Engineer: The target is an HTH LuxR-type domain-containing protein from Bacteroidota.

Target sequence: MPGIQLLILEESIIIQHGLSAVIEKIPAIRDIRFVNSSRELLSFLKHITPGLIILNPCLIEKNHLKSIDEIVKKEKIKTISIHYDKIQATPSIHGNNTIDLSYSEEQIREVIRAELGTLQQEKKPKEKETLSTREEDIVREIAMGLSNKEIADKLFISQHTVITHRKNITRKLGIKSVSGITIYAILNKLIRMNEME

Starting binder: SEEEREEQFRLRALSSELFYAAADFLDDEEPTLEDLEEVVEEIKELVEKYAKDFSPELKERVKDAVERMAKVMEEHVEKVRRRAEEAQ

Predicted structure:
């Protein structure tokens, strides 16, 4: 599954589910994740840099706005705002585009594809967005709880090579912390095993 | 099938919540056992919310993943405790 991680800031499970169903038909999306508040959004961004955020601007608290804007600009994260409150519409603060919940599924996909297209033009070749076979082997062993030394022994490579691969994995996945890669590996194994069934 | 698609959606939603809870805890440089107990309880509530209708096999895989995550978080607390003892 090629490469873009999508984060959705929305508290409504119905809207989350509907957007997921629409987005599943877009092959460029690797993973869809959810946060329910702007506090959760900021906490998530400490650990993972998504390529795209779809956000309900009504959920962005005033005291978080500057921090979100700074991160989005610094990390070059694309944003799309959800528009569904005509009476109290808050302008998209960091969105490059807008989806309206009255749009057809294909219209919503077209907006998302357009933002993904700009991402691929601004970002580097596809190899930076996907893990190599060796990198996937290492993620699998991290999920099993192996140390760098144990991974090196099992895969017949040096510990320095394992460390180099871990750095590349972190960069490719947008994971900012060492502990975050371990949690990611555990959860990714869970998700992928269910997909294969 | 739509049942498999719904189950996968709920699994991804659960995974997102679990990642946030665990990673936020692991970012804490001064975790306590009380903090660990709180995040473990939050994780249990998330599993109840999202996983109650999962197949027995998927429920067991979720339980295994959560247990491994709990060990990672527990090791974080022990690391910090060990460092504090060595600095004395």
């Amino acid at each position: 599954m090629p490469g873009i991680q999508l984060l959705i800031l929305e508290e409504s499970i119905i809207i989350q589910h509907g957007l997921s169903a629409v987005i599943e038909k877009i092959p460029a999306i690797r993973d869809i994740r959810f946060v329910n508040s702007s506090r959760e959004l900021l906490s998530f961004l400490k650990h993972i840099t998504p390529g795209l955020i779809i956000l309900n601007p009504c959920l962005i608290e005033k005291n978080h706005l500057k921090s979100i804007d700074e991160i989005v600009k610094k990390e070059k994260i694309k944003t799309i705002s959800i528009h569904y409150d005509k009476i109290q519409a808050t302008p998209s603060i960091h969105g490059n585009n807008t989806i309206d919940l009255s749009y057809s599924e294909e219209q919503i996909r077209e907006v998302i594809r357009a933002e993904l297209g700009t991402l691929q033009q601004e970002k580097k070749p596809k190899e930076k967005e996907t893990l190599s076979t060796r990198e996937e082997d290492i993620v699998r062993e991290i999920a099993m709880g192996l140390s760098n030394k144990e991974i090196a022994d099992k895969l017949f490579i040096s510990q320095h090579t394992v460390i180099t691969h871990r750095k590349n994995i972190t960069r490719k996945l947008g994971i900012k912390s060492v502990s975050g890669i371990t949690i990611y590996a555990i959860l990714n194994k869970l998700i992928r095993m269910n997909e294969m069934e | 099938s739509e049942e498999e698609r719904e189950e996968q959606f709920r699994l991804r939603a659960l995974s997102s919540e679990l990642f946030y809870a665990a990673a936020d805890f692991l970012d804490d440089e001064e975790p306590t056992l009380e903090d660990l107990e709180e995040v473990v309880e939050e994780i249990k509530e998330l599993v109840e919310k999202y996983a109650k209708d999962f197949s027995p096999e998927l429920k067991e895989r979720v339980k295994d993943a959560v247990e491994r995550m709990a060990k990672v978080m527990e090791e974080h607390v022990e690391k910090v405790r060990r460092r504090a003892e060595e600095a004395q």

Where does the binder sit?

Analyst: Its first and third helices lie across a mostly helical site, which includes a strand around target Phe34 and a hydrophobic stretch around target Ile183. All structures and binding effects here are model predictions, and experiments might show otherwise.

Engineer: The first variant is Glu6Thr. Binder Glu6 hydrogen-bonds to target His17. What happens?

Analyst: Binding is predicted to stay about the same, so the starting design remains the baseline. Thr6 makes no lasting contact and the pose shifts, loosening binder Phe9. The hydrogen bond seems dispensable.

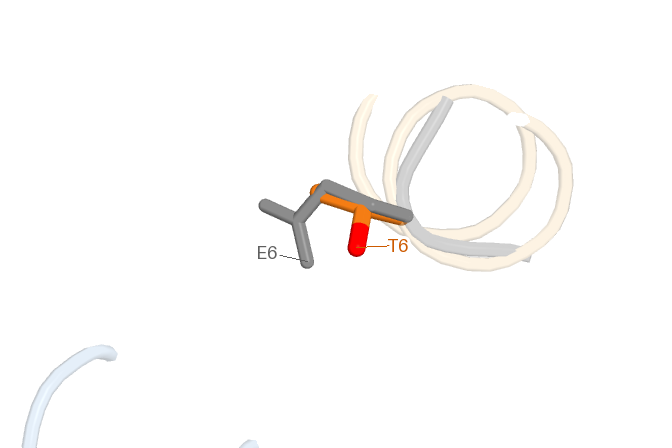
Glu6Thr, with the old side chain gray and the new orange; target residues, blue elsewhere, are too distant to draw. Only one of the repeated predictions is pictured each time, with dashes for its possible hydrogen bonds; some don't hold up in repeat predictions, and the text doesn't count them.

Engineer: What about Ala13Lys/Met69Leu? Ala13 touches target Phe34, and Met69 touches target Ile183, Ile186 and Leu187.

Analyst: The pair is predicted to improve binding and becomes the baseline. Lys13 keeps Phe34, reaches target Gln16 and hydrogen-bonds to target Asn36, while Leu69 keeps both isoleucines. Longer reach or a neater hydrophobic fit could explain it, but neither edit is isolated.

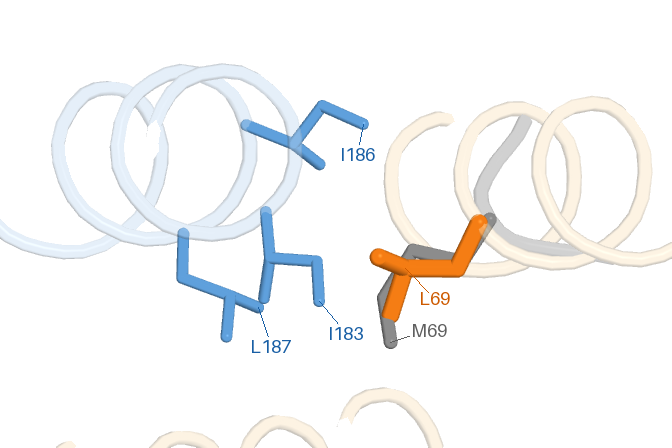
Met69Leu beside target Ile183, Ile186 and Leu187.

Engineer: And Glu7Thr, where the glutamate only grazes target Asn194?

Analyst: It is predicted to impair binding severely, leaving no reliable pose. So faint a contact doesn't explain that, though threonine's poor fit in helices might contribute.

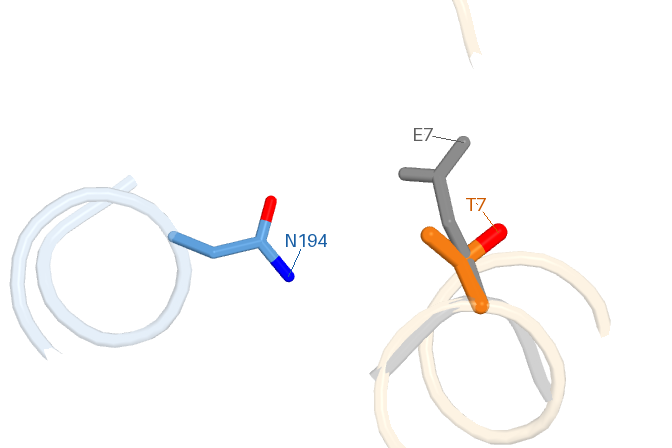
Glu7Thr overlaid on the baseline pose, near target Asn194.

Engineer: Next is Glu6Asn/Ser16Trp. Glu6 bonds to target His17, and Ser16 rests on target Phe34, hydrogen-bonding to its backbone.

Analyst: Together they are predicted to diminish binding. Both hydrogen bonds disappear, and Trp16 merely brushes target Asp31. Since position 6 tolerates threonine, I suspect tryptophan is too bulky beside the strand, but the pairing leaves that open.

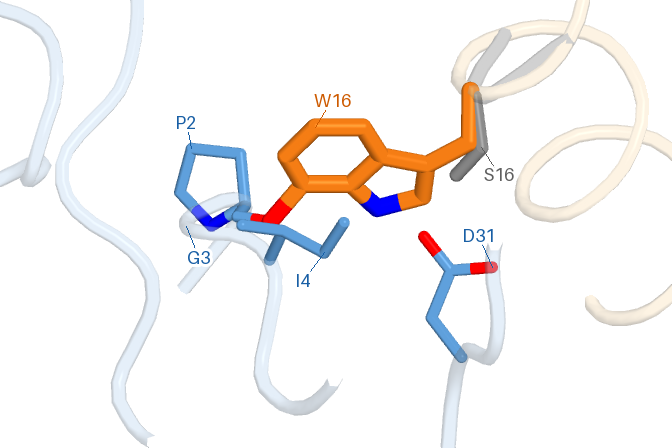
Ser16Trp near target Pro2, Gly3, Ile4 and Asp31.

Engineer: Binder Tyr20 hydrogen-bonds to target Arg39 and lies against target Glu40 and Ser43. How does Tyr20His fare?

Analyst: This edit is predicted to impair binding sharply, and no dependable pose emerges. The smaller, more polar ring may cover that surface poorly.

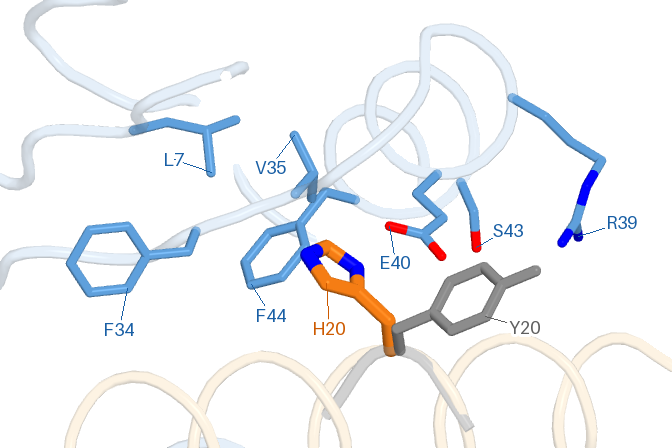
Tyr20His overlaid on the baseline pose, near target Arg39, Glu40, Ser43 and Phe44.

Engineer: What does Phe9Leu do? The ring covers target Ile13, Gln16, His17, Ser20 and Phe34.

Analyst: It is predicted to diminish binding. Leu9 holds none of those contacts, and binder Glu6 loses its bond to His17. A broad ring probably spans this patch better than a branched chain.

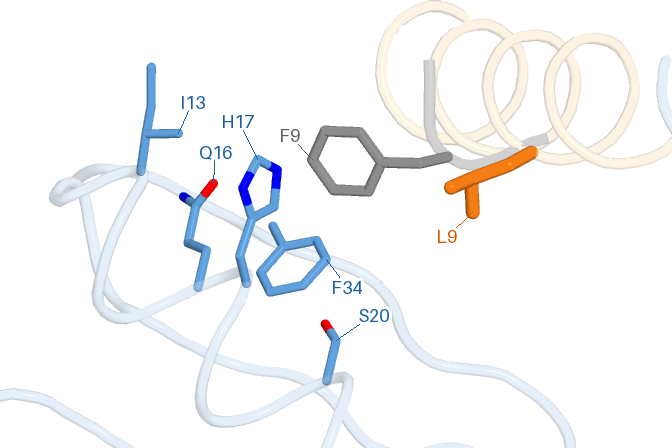
Phe9Leu with target Ile13, Gln16, His17, Ser20 and Phe34.

Engineer: Binder Glu17 hydrogen-bonds to target Asn36. What comes of Glu17Arg?

Analyst: The charge reversal is predicted to boost binding, and it joins the baseline. Arg17 forms a salt bridge with target Glu40, which sat near the like-charged Glu17 in the starting design. That attraction apparently outweighs losing the bonds from binder positions 13 and 17 to Asn36.

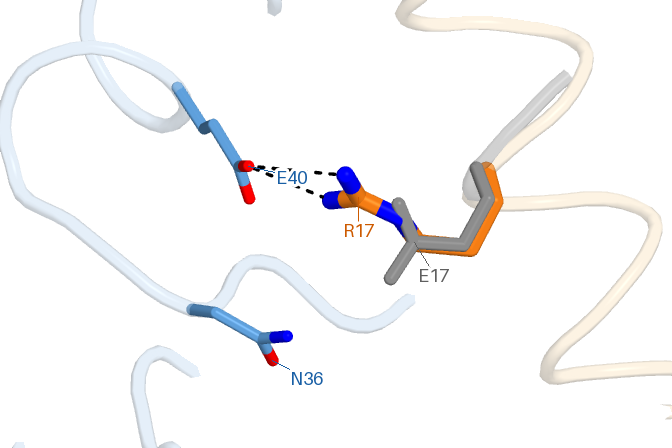
Glu17Arg with target Asn36 and Glu40.

Engineer: How about Val47Ala? That valine, in the binder's second helix, has no lasting target contact.

Analyst: It is predicted to improve binding and is carried forward. Ala47 doesn't touch the target either, so contacts offer no explanation. Alanine favors helices and might steady the binder's fold.

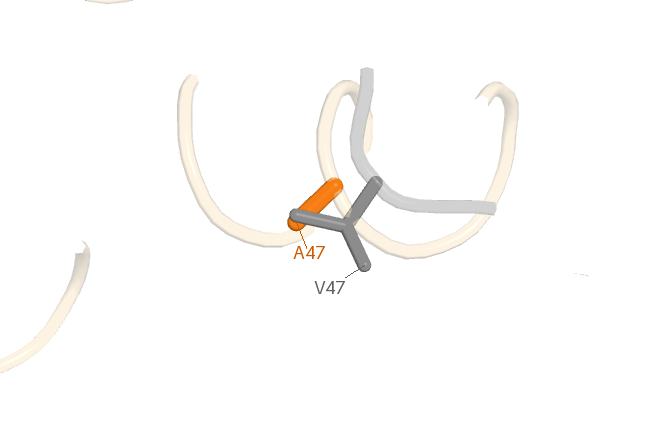
Val47Ala, with no target residue near enough to draw.

Engineer: Binder Arg61 leans on target Met193. Does Arg61Asn matter?

Analyst: Predicted binding hardly moves, and the baseline keeps arginine. Asn61 still meets Met193, suggesting this contact needs neither length nor charge.

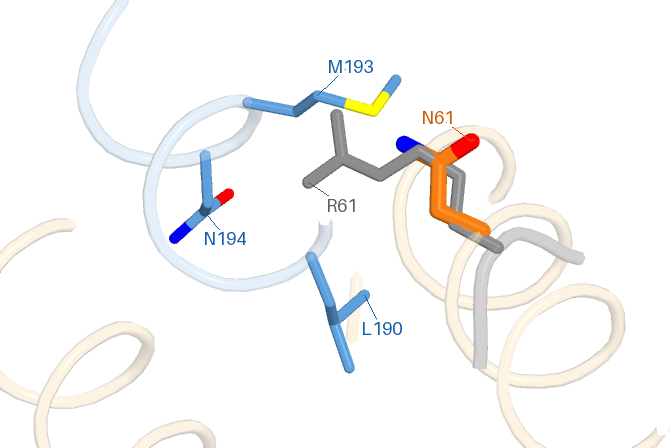
Arg61Asn with target Leu190, Met193 and Asn194.

Engineer: Then Leu69Tyr, where leucine sits against target Ile183 and Ile186?

Analyst: Tyrosine is predicted to diminish binding greatly. It keeps only Ile186, while binder Ser15 loses target Ile191 and binder Arg68 loses target Met144. A rigid, polar-tipped ring probably fits badly where leucine and methionine both fit.

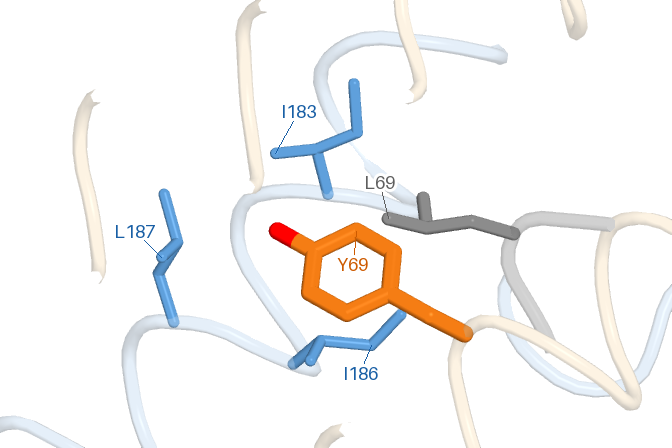
Leu69Tyr with target Ile183, Ile186 and Leu187.

Engineer: Binder Ala23 touches target His47. What is the effect of Ala23Phe?

Analyst: It is predicted to impair binding heavily. Phe23 adds target Ile48 and Gly180, but the pose shifts and binder Glu6 and Phe9 lose contacts. The ring seems to make room by displacing the helix.

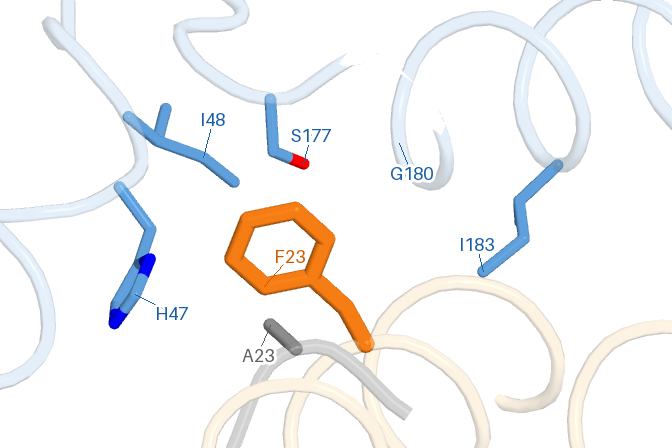
Ala23Phe with target His47, Ile48, Gly180 and Ile183.

Engineer: Consider Arg61Ile/Arg68Trp. Arg61 touches target Met193. Arg68 lies against target Met144 and Ile186, bonds to the Met144 backbone, and is near the like-charged target Lys189.

Analyst: The combination is predicted to diminish binding drastically. Ile61 moves to target Lys189 and Leu190, and Trp68 keeps its packing but loses the hydrogen bond. That loss or the new side-chain shapes could be responsible; the edits can't be separated.

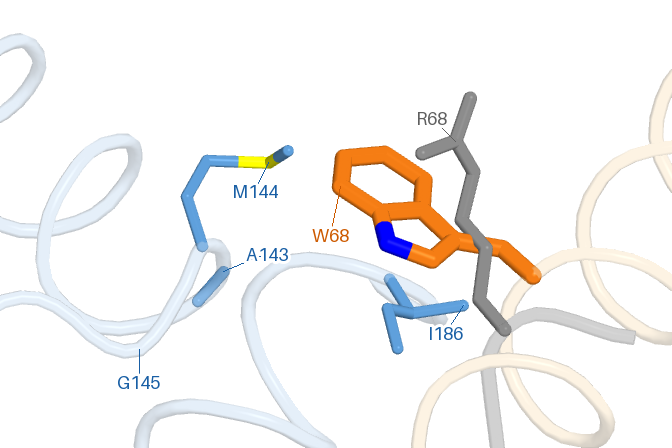
Arg68Trp with target Ala143, Met144, Gly145 and Ile186.

Engineer: What of Phe19Leu/Arg61His? Phe19 nestles among target Phe44, His47, Ile48, Ile183 and Leu187, and Arg61 meets target Met193.

Analyst: This variant is predicted to impair binding. Leu19 gains target Arg33 but loses His47, while His61 keeps Met193. Leucine may underfill the pocket, though histidine could share the blame.

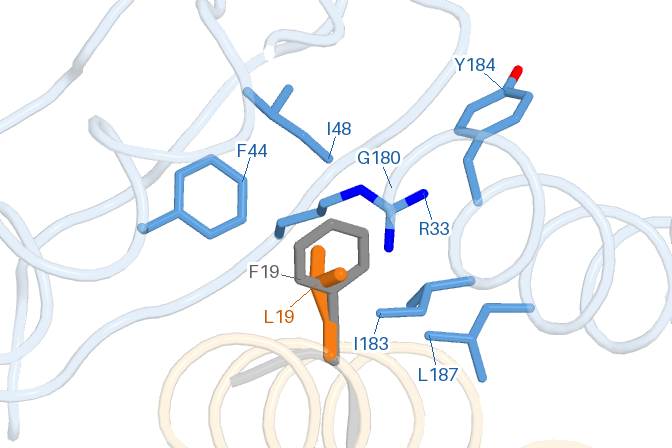
Phe19Leu with target Arg33, Phe44, Ile48, Ile183 and Leu187.

Engineer: And Phe19Thr alone, in that same pocket?

Analyst: By a wide margin, it is predicted to diminish binding. Thr19 hydrogen-bonds to target Arg33 but retains only Phe44 from the old contacts. One polar bond seems a poor exchange for burying a large hydrophobic ring.

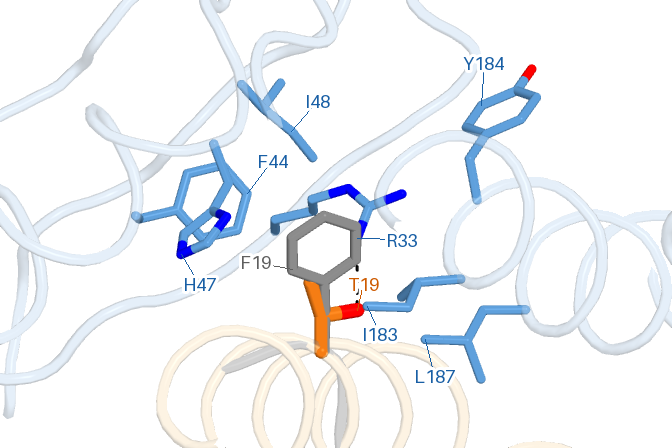
Phe19Thr with target Arg33, Phe44, His47, Ile48, Ile183 and Leu187.

Engineer: Now Phe9Gln/Tyr20Leu. Phe9 covers the patch around target His17, and Tyr20 contacts target Arg39, Glu40 and Ser43.

Analyst: Binding is predicted to be essentially unchanged, so the baseline stands. Gln9 trades the ring's packing for a hydrogen bond to target Ser20, and Leu20 trades Arg39 for target Phe44. Both edits could be neutral, or they could cancel.

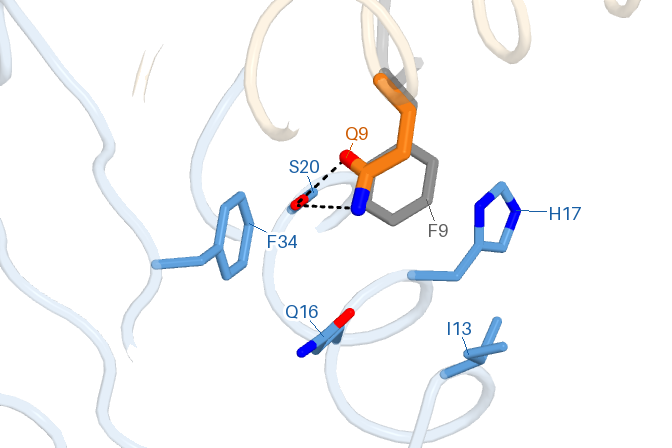
Phe9Gln with target Ile13, Gln16, His17, Ser20 and Phe34.

Engineer: What does Tyr20Leu do alone, replacing the tyrosine that bonds to target Arg39?

Analyst: It is predicted to boost binding and enters the baseline. Leu20 lies against target Glu40, Ser43 and Phe44. Nonpolar packing appears to count for more than the hydrogen bond, which also fits the histidine result. Gln9 probably offset this gain in the previous variant.

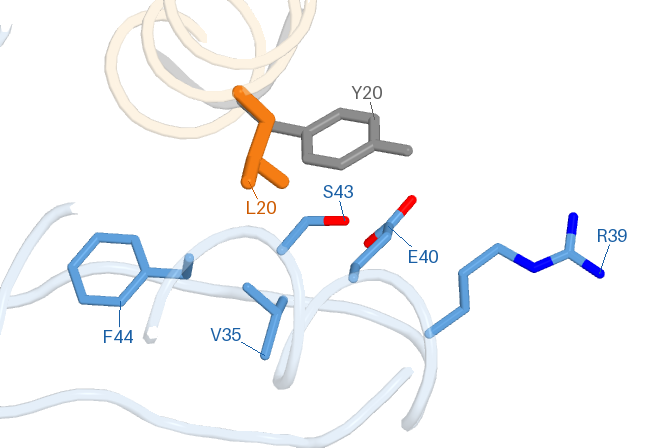
Tyr20Leu with target Val35, Arg39, Glu40, Ser43 and Phe44.

Engineer: How does Ala23Val compare, at the alanine touching target His47?

Analyst: The prediction is for little change in binding, and alanine stays. Val23 also touches His47. There seems to be room for modest growth, though not for phenylalanine.

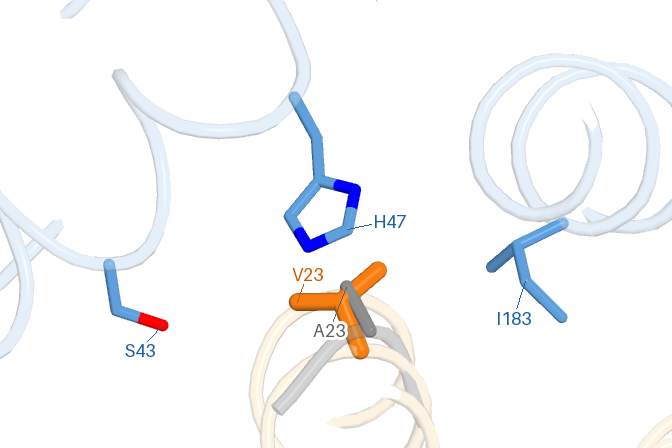
Ala23Val with target Ser43, His47 and Ile183.

Engineer: And Ala22Ile, where alanine rests on target Ile183?

Analyst: That edit is predicted to impair binding. The binder adopts a different pose, in which Ile22 has no lasting target contact. The branched side chain probably can't fit where the methyl group does.

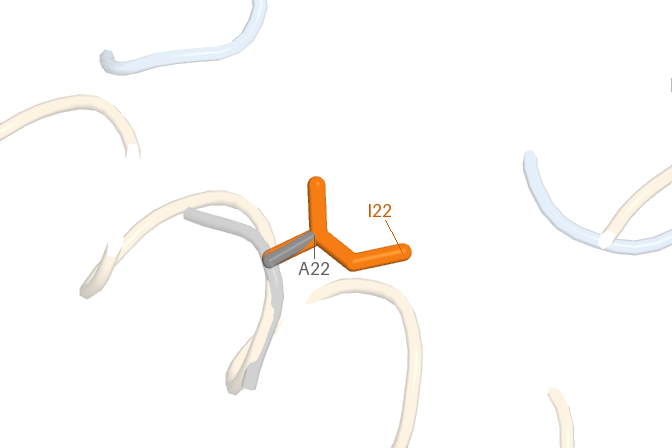
Ala22Ile, with the old binder overlaid on the new pose and no target residue near enough to draw.

Engineer: Which design is best overall?

Analyst: The one carrying Ala13Lys/Glu17Arg/Tyr20Leu/Val47Ala/Met69Leu. Those edits together are predicted to improve binding greatly over the start, with a confidently modelled interface.

Final binder: SEEEREEQFRLRKLSSRLFLAAADFLDDEEPTLEDLEEVVEEIKELAEKYAKDFSPELKERVKDAVERLAKVMEEHVEKVRRRAEEAQ

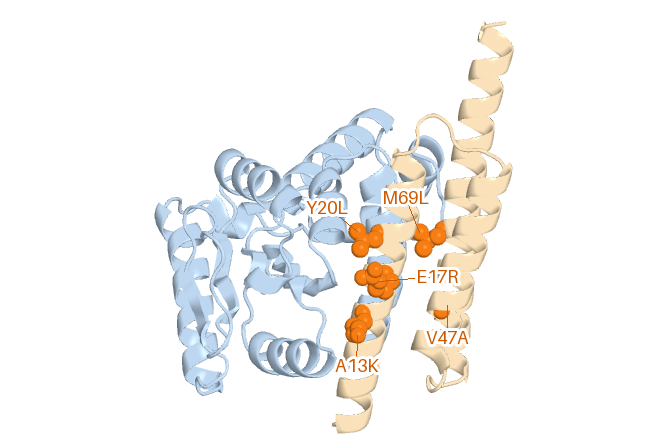
The final complex, with the target pale blue, the binder pale orange and the changed side chains as orange spheres.

Engineer: So what does this target want from a binder?

Analyst: The predictions favor phenylalanine at binder position 19, filling the pocket between target Phe44 and Ile183, and at position 9, across the patch around target His17. They favor leucine at 20 against target Phe44, an aliphatic side chain at 69 against target Ile183 and Ile186, and a positive charge at 17 facing target Glu40. Positions 22 and 23 do best kept small, as probably does 16, while 6 and 61 tolerate some change. The predictions argue against shrinking either phenylalanine, putting bulky rings at 23 or 69, and placing histidine at 20 or threonine at 7.